The target is the 50S ribosomal protein L30 of Candidatus Woesearchaeota.

Target sequence: MKLAIIRIRGQSNLIRGIRDTLDFLKIKAKNNCVIRESTPTLLGMLKKVQHLITWGEVNSDVEKKLKEKEKNGVIRLAPPRKGYGRKGVKIPFTQKGAYGDRKEKINDLIERMI

Starting nanobody, numbered sequentially along its chain: QVQLVESGGGLVQAGGSLRLSCAASGFTDNIDVMGWYRQAPGKEREFVAAINLDSGSTYYADSVKGRFTISRDNAKNTVYLQMNSLKPEDTAVYYCAVVVIDYGYYAHLYEYWGQGTQVTVSS

In silico complex, binder last:
């Protein structure tokens, strides 16, 4: 299962462990996207930094579009039309906000950022 | 003394089913993610399934999606892998994996592995 992972907040005062995880994932800047295989290790990393990111299972059509824009393992997306979530980026996706696991709905978000 | 106890492996005919379990004990912190990897002879260890124990979200490798189901026992740190419609290519040693997040300043991840349980699917 391939996950698309998008940085949704560009907070500058991150503690070292959080910053190191985001650097390892190559999602240093807001609206940056990466594609990764879902492993227990990756899921642990996503959970650790979940308030700064959103992710979900990317389908083959969207993956193809993302790979066309990929440079050095990172996809730089436009800010999403209509934003990341109705209640803002500090609220979980499951509560009509933006952060965390949005499952297959990650594809709808990416289409608004291409 | 952290312990991961795997069980449920064995020999089964193609099309059959097995249920693996992994019981985790001795952890002082909450376990964040549990999952399964497998390794066939001469191949690299590959991801099979995982569950986020906080949210309950489940994740599967494409090769097992729709056939395998990961679940948990809410009363215990135990996860199960229900394996249906087994194929000879599912033959492997299956390893339980546990991820614990240290939310301190360094934000370390700790990974723990079980000893593995053999699953053999005959044609």
């Amino acid at each position: 299962m391939k996950l698309a992972i998008i940085r949704i907040r560009g907070q500058s005062n991150l503690i070292r462990g959080i910053r190191d995880t985001l650097d390892f994932l190559k999602i240093k800047a807001k609206n940056n996207c990466v594609i990764r295989e879902s492993t227990p290790t990756l899921l642990g990393m996503l959970k650790k930094v979940q308030h700064l990111i959103t992710w979900g299972e990317v389908n083959s059509d969207v993956e193809k579009k993302l790979k066309e824009k990929e440079k050095n393992g990172v996809i730089r997306l436009a800010p999403p039309r209509k934003g990341y979530g109705r209640k803002g980026v500090k609220i979980p996706f499951t509560q009509k906000g933006a952060y965390g696991d949005r499952k297959e709905k990650i594809n709808d978000l990416i289409e608004r950022m291409i | 003394q952290v312990q991961l106890v795997e069980s449920g492996g064995g020999l089964v005919q193609a099309g059959g089913s097995l249920r693996l379990s992994c019981a985790a004990s001795g952890f002082t912190d909450n376990i964040d993610v549990m999952g399964w990897y497998r390794q066939a002879p001469g191949k690299e260890r590959e991801f099979v399934a995982a569950i986020n124990l906080d949210s309950g979200s489940t994740y599967y490798a494409d090769s097992v999606k729709g056939r395998f189901t990961i679940s948990r026992d809410n009363a215990k740190n135990t996860v199960y892998l229900q394996m249906n419609s087994l194929k000879p290519e599912d033959t492997a040693v299956y390893y339980c994996a546990v991820v614990v997040i240290d939310y301190g300043y360094y934000a370390h991840l700790y990974e723990y592995w079980g000893q593995g349980t053999q699953v053999t699917v005959s044609s």

None of these binders was made or assayed, so all structures and binding effects are predictions.

What does tyrosine in place of Asn52 do, at a position in the binder's CDR2 that only grazes target Lys47? It is predicted to strengthen binding greatly, and this design becomes the incumbent, the one on which later substitutions are made. Tyr52 lies against target Leu43, Lys47 and Trp55 and hydrogen-bonds to the backbone of Leu43, while binder Asp54 stops packing against Lys47. The ring probably fills space that asparagine left open.

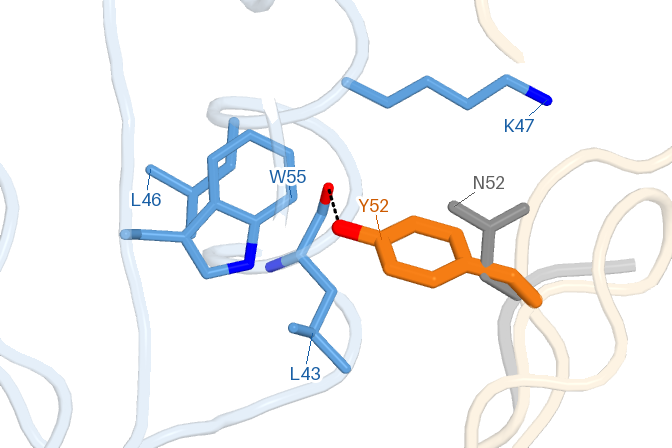
Tyrosine (orange) in place of Asn52 (gray), with target Leu43, Leu46, Lys47 and Trp55 in blue. The close-ups each come from a single predicted structure, whose polar contacts are dashed; the text goes by what most predictions agree on, which may be fewer bonds.

How does the binder fare with phenylalanine in place of that Tyr52 and proline in place of Leu109, a CDR3 residue resting on target Gly44 and Met45? Predicted binding is far weaker, and no reliable bound arrangement emerges. Phenylalanine lacks the hydrogen-bonding hydroxyl and proline may distort the loop, but this trial cannot separate their effects.

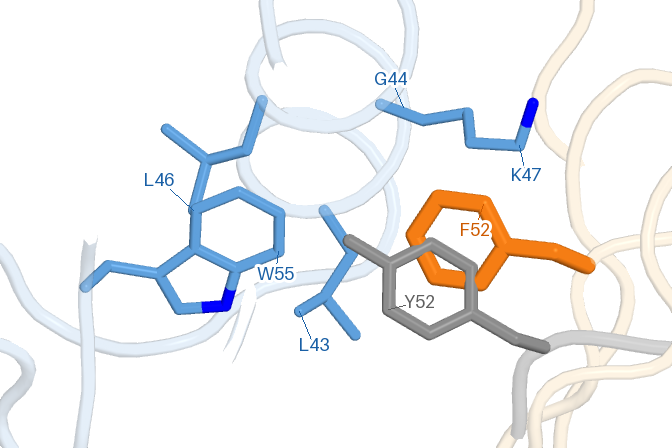
Phenylalanine in place of Tyr52, near target Leu43, Lys47 and Trp55.

What follows from valine in place of Ile101 and glycine in place of Ala107, both in CDR3? The isoleucine touches target Gly44, Lys47 and Lys48; the alanine touches target Gly17 and Lys48, and its backbone hydrogen-bonds to that lysine. Predicted affinity rises, and both substitutions join Tyr52 in the incumbent. Val101 still meets Gly44 and Lys48, while Gly107 keeps only the hydrogen bond. Lost contacts do not explain a gain, though smaller residues may let the loop settle more easily.

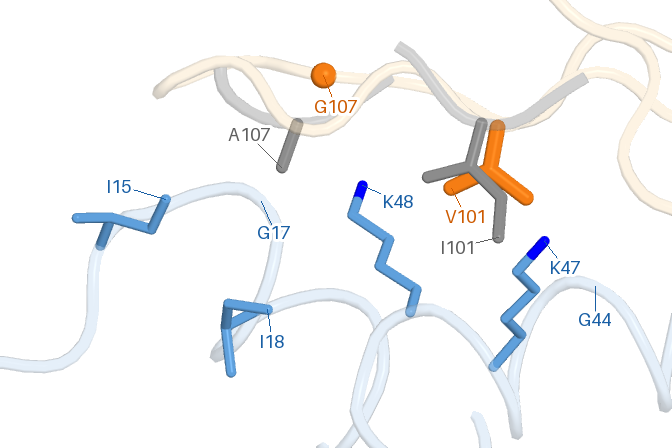
Valine in place of Ile101 and glycine in place of Ala107, with target Gly17, Gly44, Lys47 and Lys48.

What about isoleucine in place of Thr28, a CDR1 residue with no stable hold on the target? Predicted binding is essentially unchanged, and the incumbent stays. Isoleucine finds no lasting partner either, although binder Phe47 gains a contact with target Glu37. Position 28 seems to lie outside the interface.

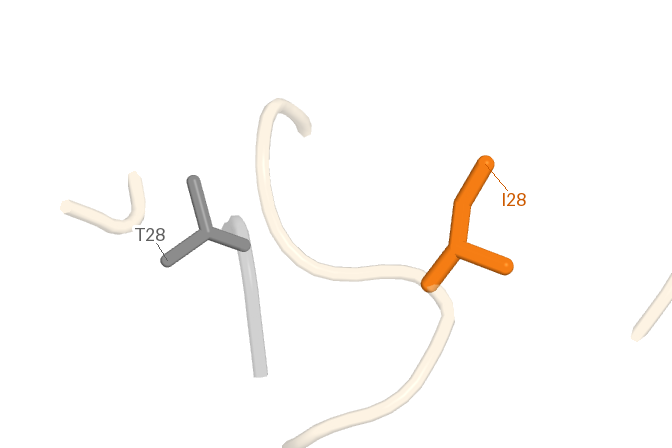
Isoleucine in place of Thr28, with the earlier binder overlaid on the new pose and no target residue near enough to draw.

What happens with lysine in place of Tyr59 and glutamate in place of Gly104? Tyr59, in CDR2, nestles against target Met1, Leu3, Ser38 and Leu43 and hydrogen-bonds to target Trp55 and Asp101; Gly104, in CDR3, just brushes target Ile15. The variant ranks far lower and cannot be placed on the target with confidence. A flexible lysine is probably a poor replacement for so well connected a ring, though the glutamate may also contribute.

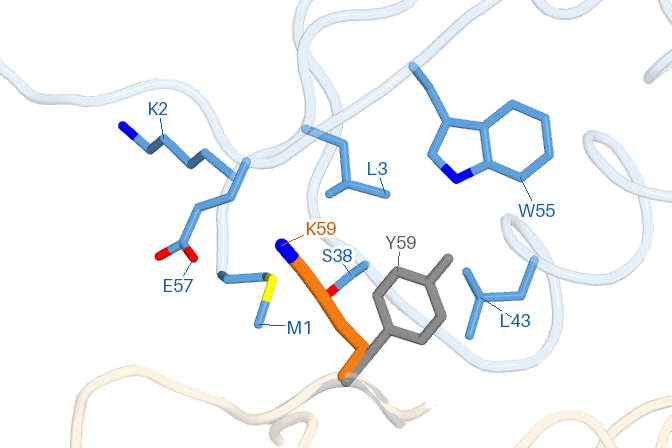
Lysine in place of Tyr59, overlaid on the earlier pose near target Met1, Leu3, Ser38, Leu43 and Trp55.

How does glutamine in place of Val99 play out, where CDR3 leans on target Pro40? Predicted affinity falls sharply, leaving no dependable model of the complex. Valine offers the proline ring a compact, nonpolar partner, whereas glutamine is likely too long for the space and brings an amide that is costly to bury.

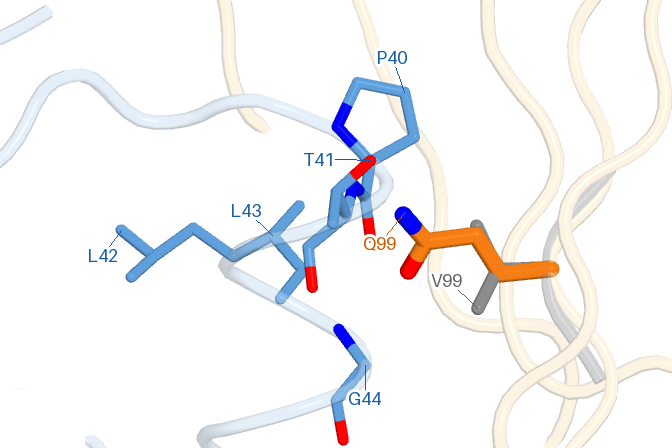
Glutamine in place of Val99, overlaid on the earlier pose beside target Pro40 through Gly44.

What does phenylalanine in place of Tyr52 do alone, given that the tyrosine both packs against the target and bonds to its Leu43 backbone? It is predicted to weaken binding. The ring still meets target Leu43, Lys47 and Trp55, but the hydrogen bond is gone. Contacts shift elsewhere too: binder Val33 and Phe47 leave target Pro40, while binder Tyr37 and Thr58 gain hydrogen bonds to target Ser38 and Lys103, respectively. The hydroxyl thus appears to help fix how the nanobody sits.

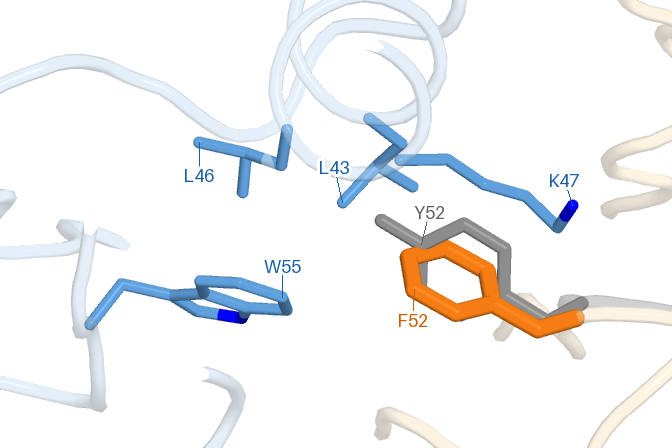
Phenylalanine in place of Tyr52, with target Leu43, Leu46, Lys47 and Trp55.

What is the effect of valine in place of Gly35, a CDR1 residue in faint contact with target Pro40? Predicted binding is much weaker, and the binder's placement becomes uncertain. Several binder side chains already surround Pro40, so a branched one added here probably takes up room the proline needs.

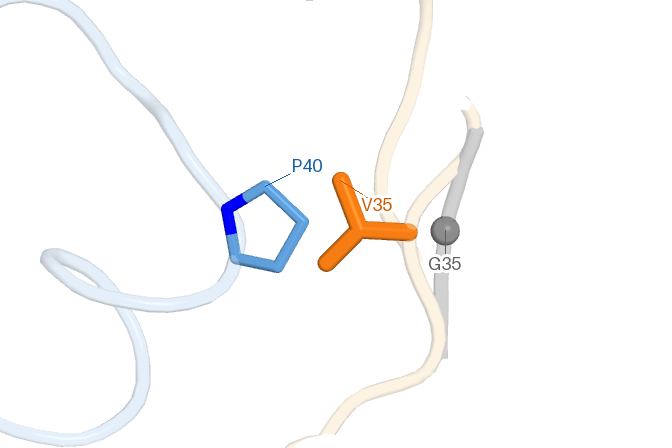
Valine in place of Gly35, overlaid on the earlier pose next to target Pro40.

What comes of histidine in place of Val33 together with aspartate in place of Tyr52? Val33, in CDR1, touches target Pro40 and Leu43, and Tyr52 covers target Leu43, Lys47 and Trp55. The pair is predicted to be very harmful, and no credible complex results. Both substitutions bring polar groups to a largely nonpolar patch, a plausible cause, though their shares are unknown.

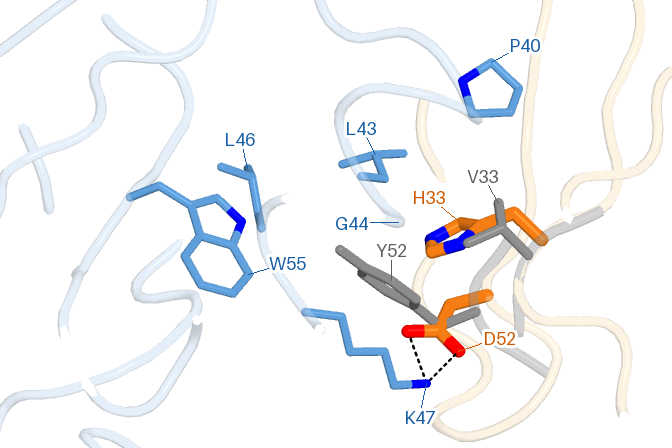
Histidine in place of Val33 and aspartate in place of Tyr52, with target Pro40, Leu43, Lys47 and Trp55.

How does the design respond to glutamate in place of both Val101 and Gly107? The valine contacts target Gly44 and Lys48, and the glycine's backbone bonds to Lys48. Predicted affinity falls steeply. Glu101 touches Lys48 without forming a salt bridge, and Glu107 lands near the negatively charged target Asp20. Binder Tyr105 loses target Ile15 and Gly17, and binder Tyr106 loses target Arg16, which suggests that repulsion displaces the tip of CDR3.

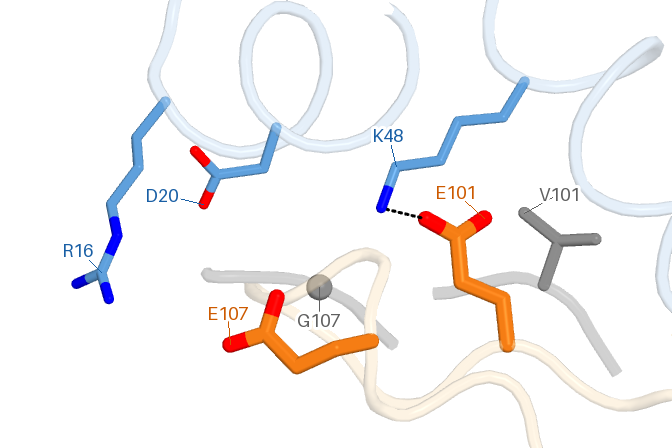
Glutamate in place of Val101 and Gly107, with the earlier binder overlaid on the new pose near target Arg16, Asp20 and Lys48.

What does tyrosine in place of His108 bring, where CDR3 only skims target Lys48? It is predicted to be harmless but no real help, so the incumbent keeps histidine. The tyrosine makes no persistent target contact and probably faces the solvent.

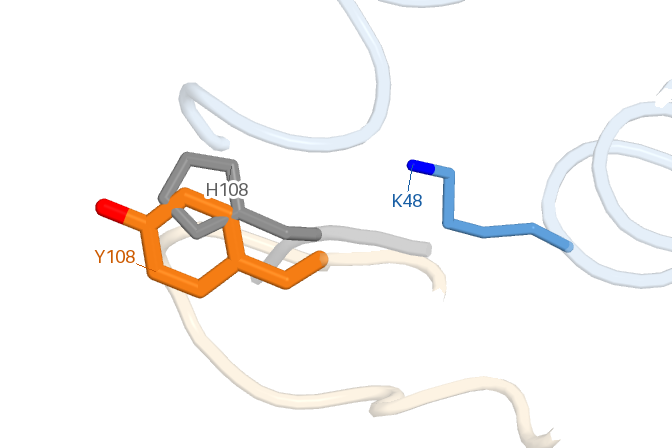
Tyrosine in place of His108, near target Lys48.

What results from isoleucine in place of Asp32 and glycine in place of Tyr103? Asp32, in CDR1, forms a salt bridge with target Lys47, and Tyr103, in CDR3, lies along target Lys48. This design ranks lower. Ile32 reaches target Gly44 and binder Leu109 picks up Lys48, but the salt bridge is gone and Gly103 has no steady partner. Binder Tyr60 also loses its backbone hydrogen bond to target Met1. A looser hold on the two lysines is a likely cause, with either substitution possibly responsible.

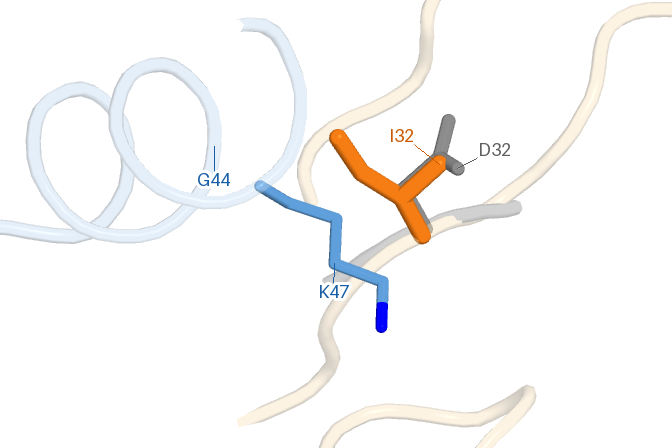
Isoleucine in place of Asp32, with target Gly44 and Lys47.

What about isoleucine in place of Gly104, which lightly touches target Ile15? It is predicted to weaken binding severely. Ile104 gains no stable contact, and its neighbour Tyr105 loses both its packing against target Ile15 and Arg16 and its backbone bond to target Gly17. Glycine probably permits a turn in CDR3 that a bulkier residue cannot adopt.

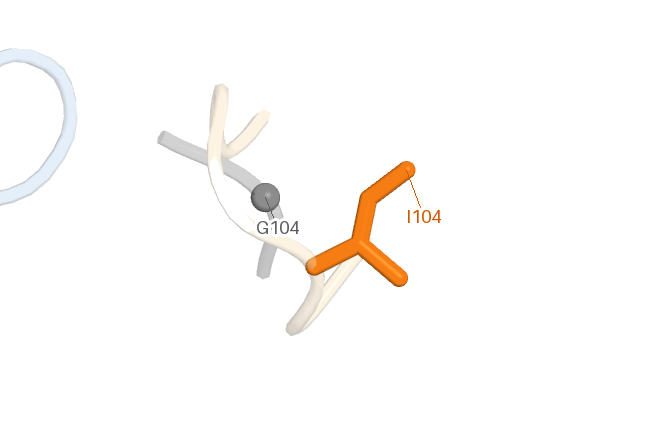
Isoleucine in place of Gly104, with no target residue close enough to show.

How do leucine in place of Val99 and glutamine in place of Gly107 fare, when the valine sits on target Pro40 and the glycine bonds to target Lys48? Predicted binding is far weaker, with no trustworthy structure from which to read contacts. Neither substitution is isolated, but the result fits the earlier suggestions that both positions suit small residues.

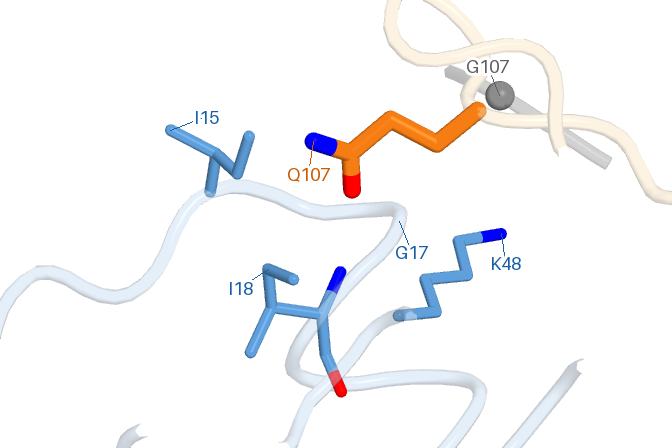
Glutamine in place of Gly107, with target Ile15, Gly17, Ile18 and Lys48.

What happens with arginine in place of Asp54 and glutamine in place of Leu109? In the incumbent, Asp54 of CDR2 makes a salt bridge with target Lys47, and Leu109 lies across target Thr41, Gly44 and Met45. The variant ranks much lower and has no well-defined position on the target. Arginine would face a like charge, and glutamine would replace nonpolar packing against the helix; either could account for the loss.

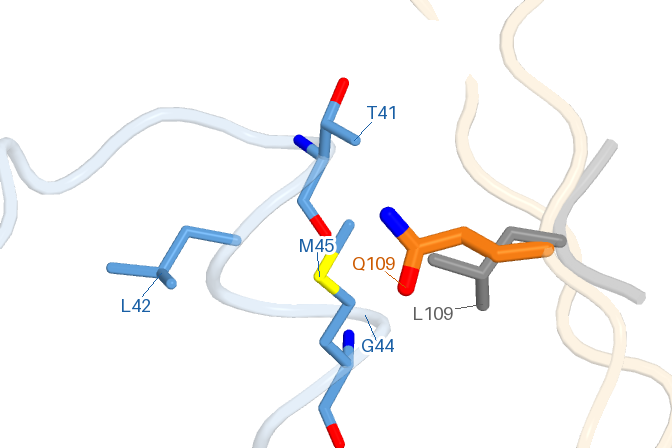
Glutamine in place of Leu109, overlaid on the earlier pose beside target Thr41, Leu42, Gly44 and Met45.

What do phenylalanine in place of Tyr105 and tyrosine in place of Gly107 do? Tyr105 rests on target Ile15 and Arg16 and pairs its backbone with target Gly17, while Gly107 bonds to target Lys48. Predicted affinity falls. Phe105 retains Ile15 and Gly17 but not Arg16, and Tyr107 merely grazes Lys48, without the hydrogen bond. Either missing interaction might explain the decline.

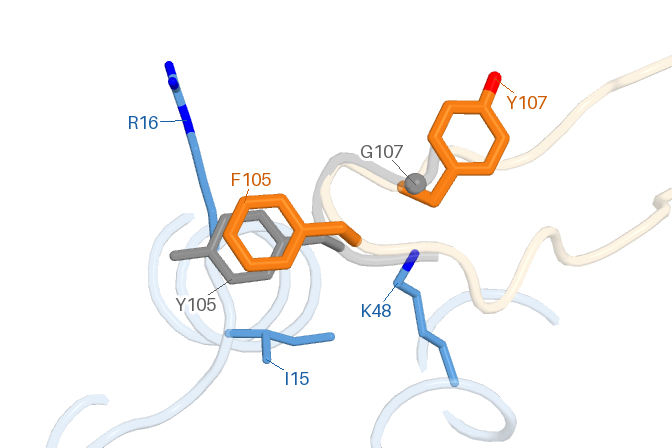
Phenylalanine in place of Tyr105 and tyrosine in place of Gly107, with target Ile15, Arg16 and Lys48.

What is the effect of tryptophan in place of Asp32, a salt-bridge partner of target Lys47? It is predicted to be highly harmful, and no convincing bound structure remains. The charge pairing is removed, as it was with isoleucine, and the large indole may also crowd the target helix.

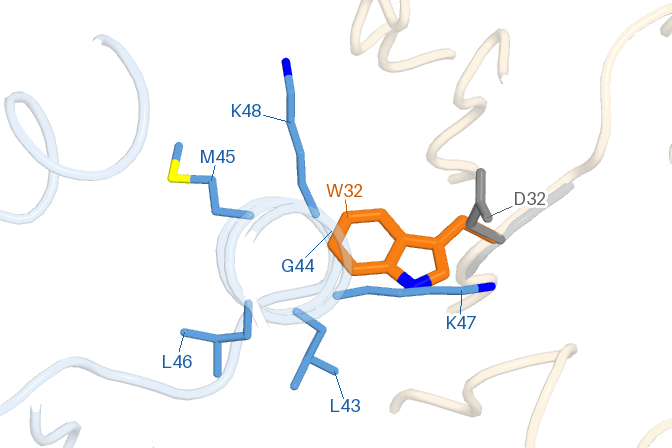
Tryptophan in place of Asp32, overlaid on the earlier pose along target Leu43 through Lys48.

How does phenylalanine in place of Ala97 fare, at the base of CDR3 where alanine scarcely reaches target Pro40? It ranks about level with the incumbent and is not carried forward. Phe97 and binder Trp113 now press on Pro40, and binder Tyr103 and Glu111 gain hydrogen bonds to target Lys47 and Thr41, respectively. However, binder Asp32, Val33 and Phe47 each lose some packing, so gains and losses may cancel.

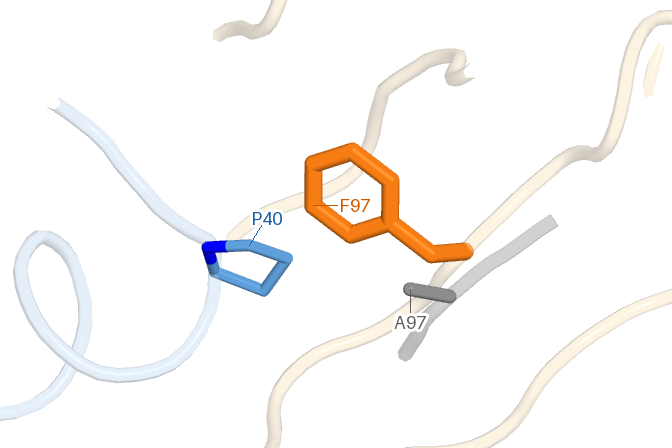
Phenylalanine in place of Ala97, beside target Pro40.

The best design overall has tyrosine in place of Asn52, valine in place of Ile101 and glycine in place of Ala107. Its predicted binding is far stronger than the starting nanobody's, and its interface is modelled with confidence.

Final sequence: QVQLVESGGGLVQAGGSLRLSCAASGFTDNIDVMGWYRQAPGKEREFVAAIYLDSGSTYYADSVKGRFTISRDNAKNTVYLQMNSLKPEDTAVYYCAVVVVDYGYYGHLYEYWGQGTQVTVSS

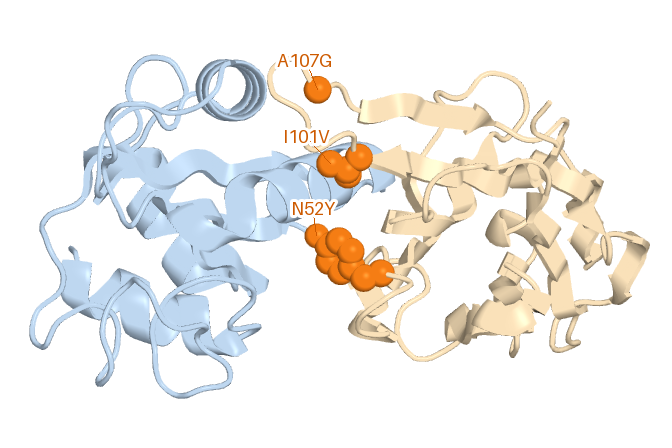
The whole final complex, with the target in pale blue, the binder in pale orange and the side chains that differ from the start as orange spheres.

The predictions favor a binder that fits closely around the target helix from Pro40 to Lys48. Target Pro40 is cradled by binder Val33, Tyr37, Phe47, Ala50 and Val99, with glycine preferred at position 35 and a compact nonpolar side chain at 99. Tyrosine at binder position 52 gives the clearest predicted gain, supplying both a ring for packing and a hydroxyl for the backbone of target Leu43. Binder Tyr59 appears to serve a similar double role, and Leu109 adds nonpolar cover, though both were changed only in pairs.

Around the target's lysines, the favored design has binder Asp32 and Asp54 facing Lys47, and binder Val101, Tyr103 and the Gly107 backbone meeting Lys48. Glycines at 104 and 107 probably help CDR3 lay Tyr105 against target Ile15 through Gly17. The predictions argue against bulk or negative charge at that loop tip, polar or longer side chains at the tight positions around target Pro40, and removing the acidic partners of target Lys47. Larger side chains at binder positions 28, 97 and 108 appear tolerated but bring no predicted benefit.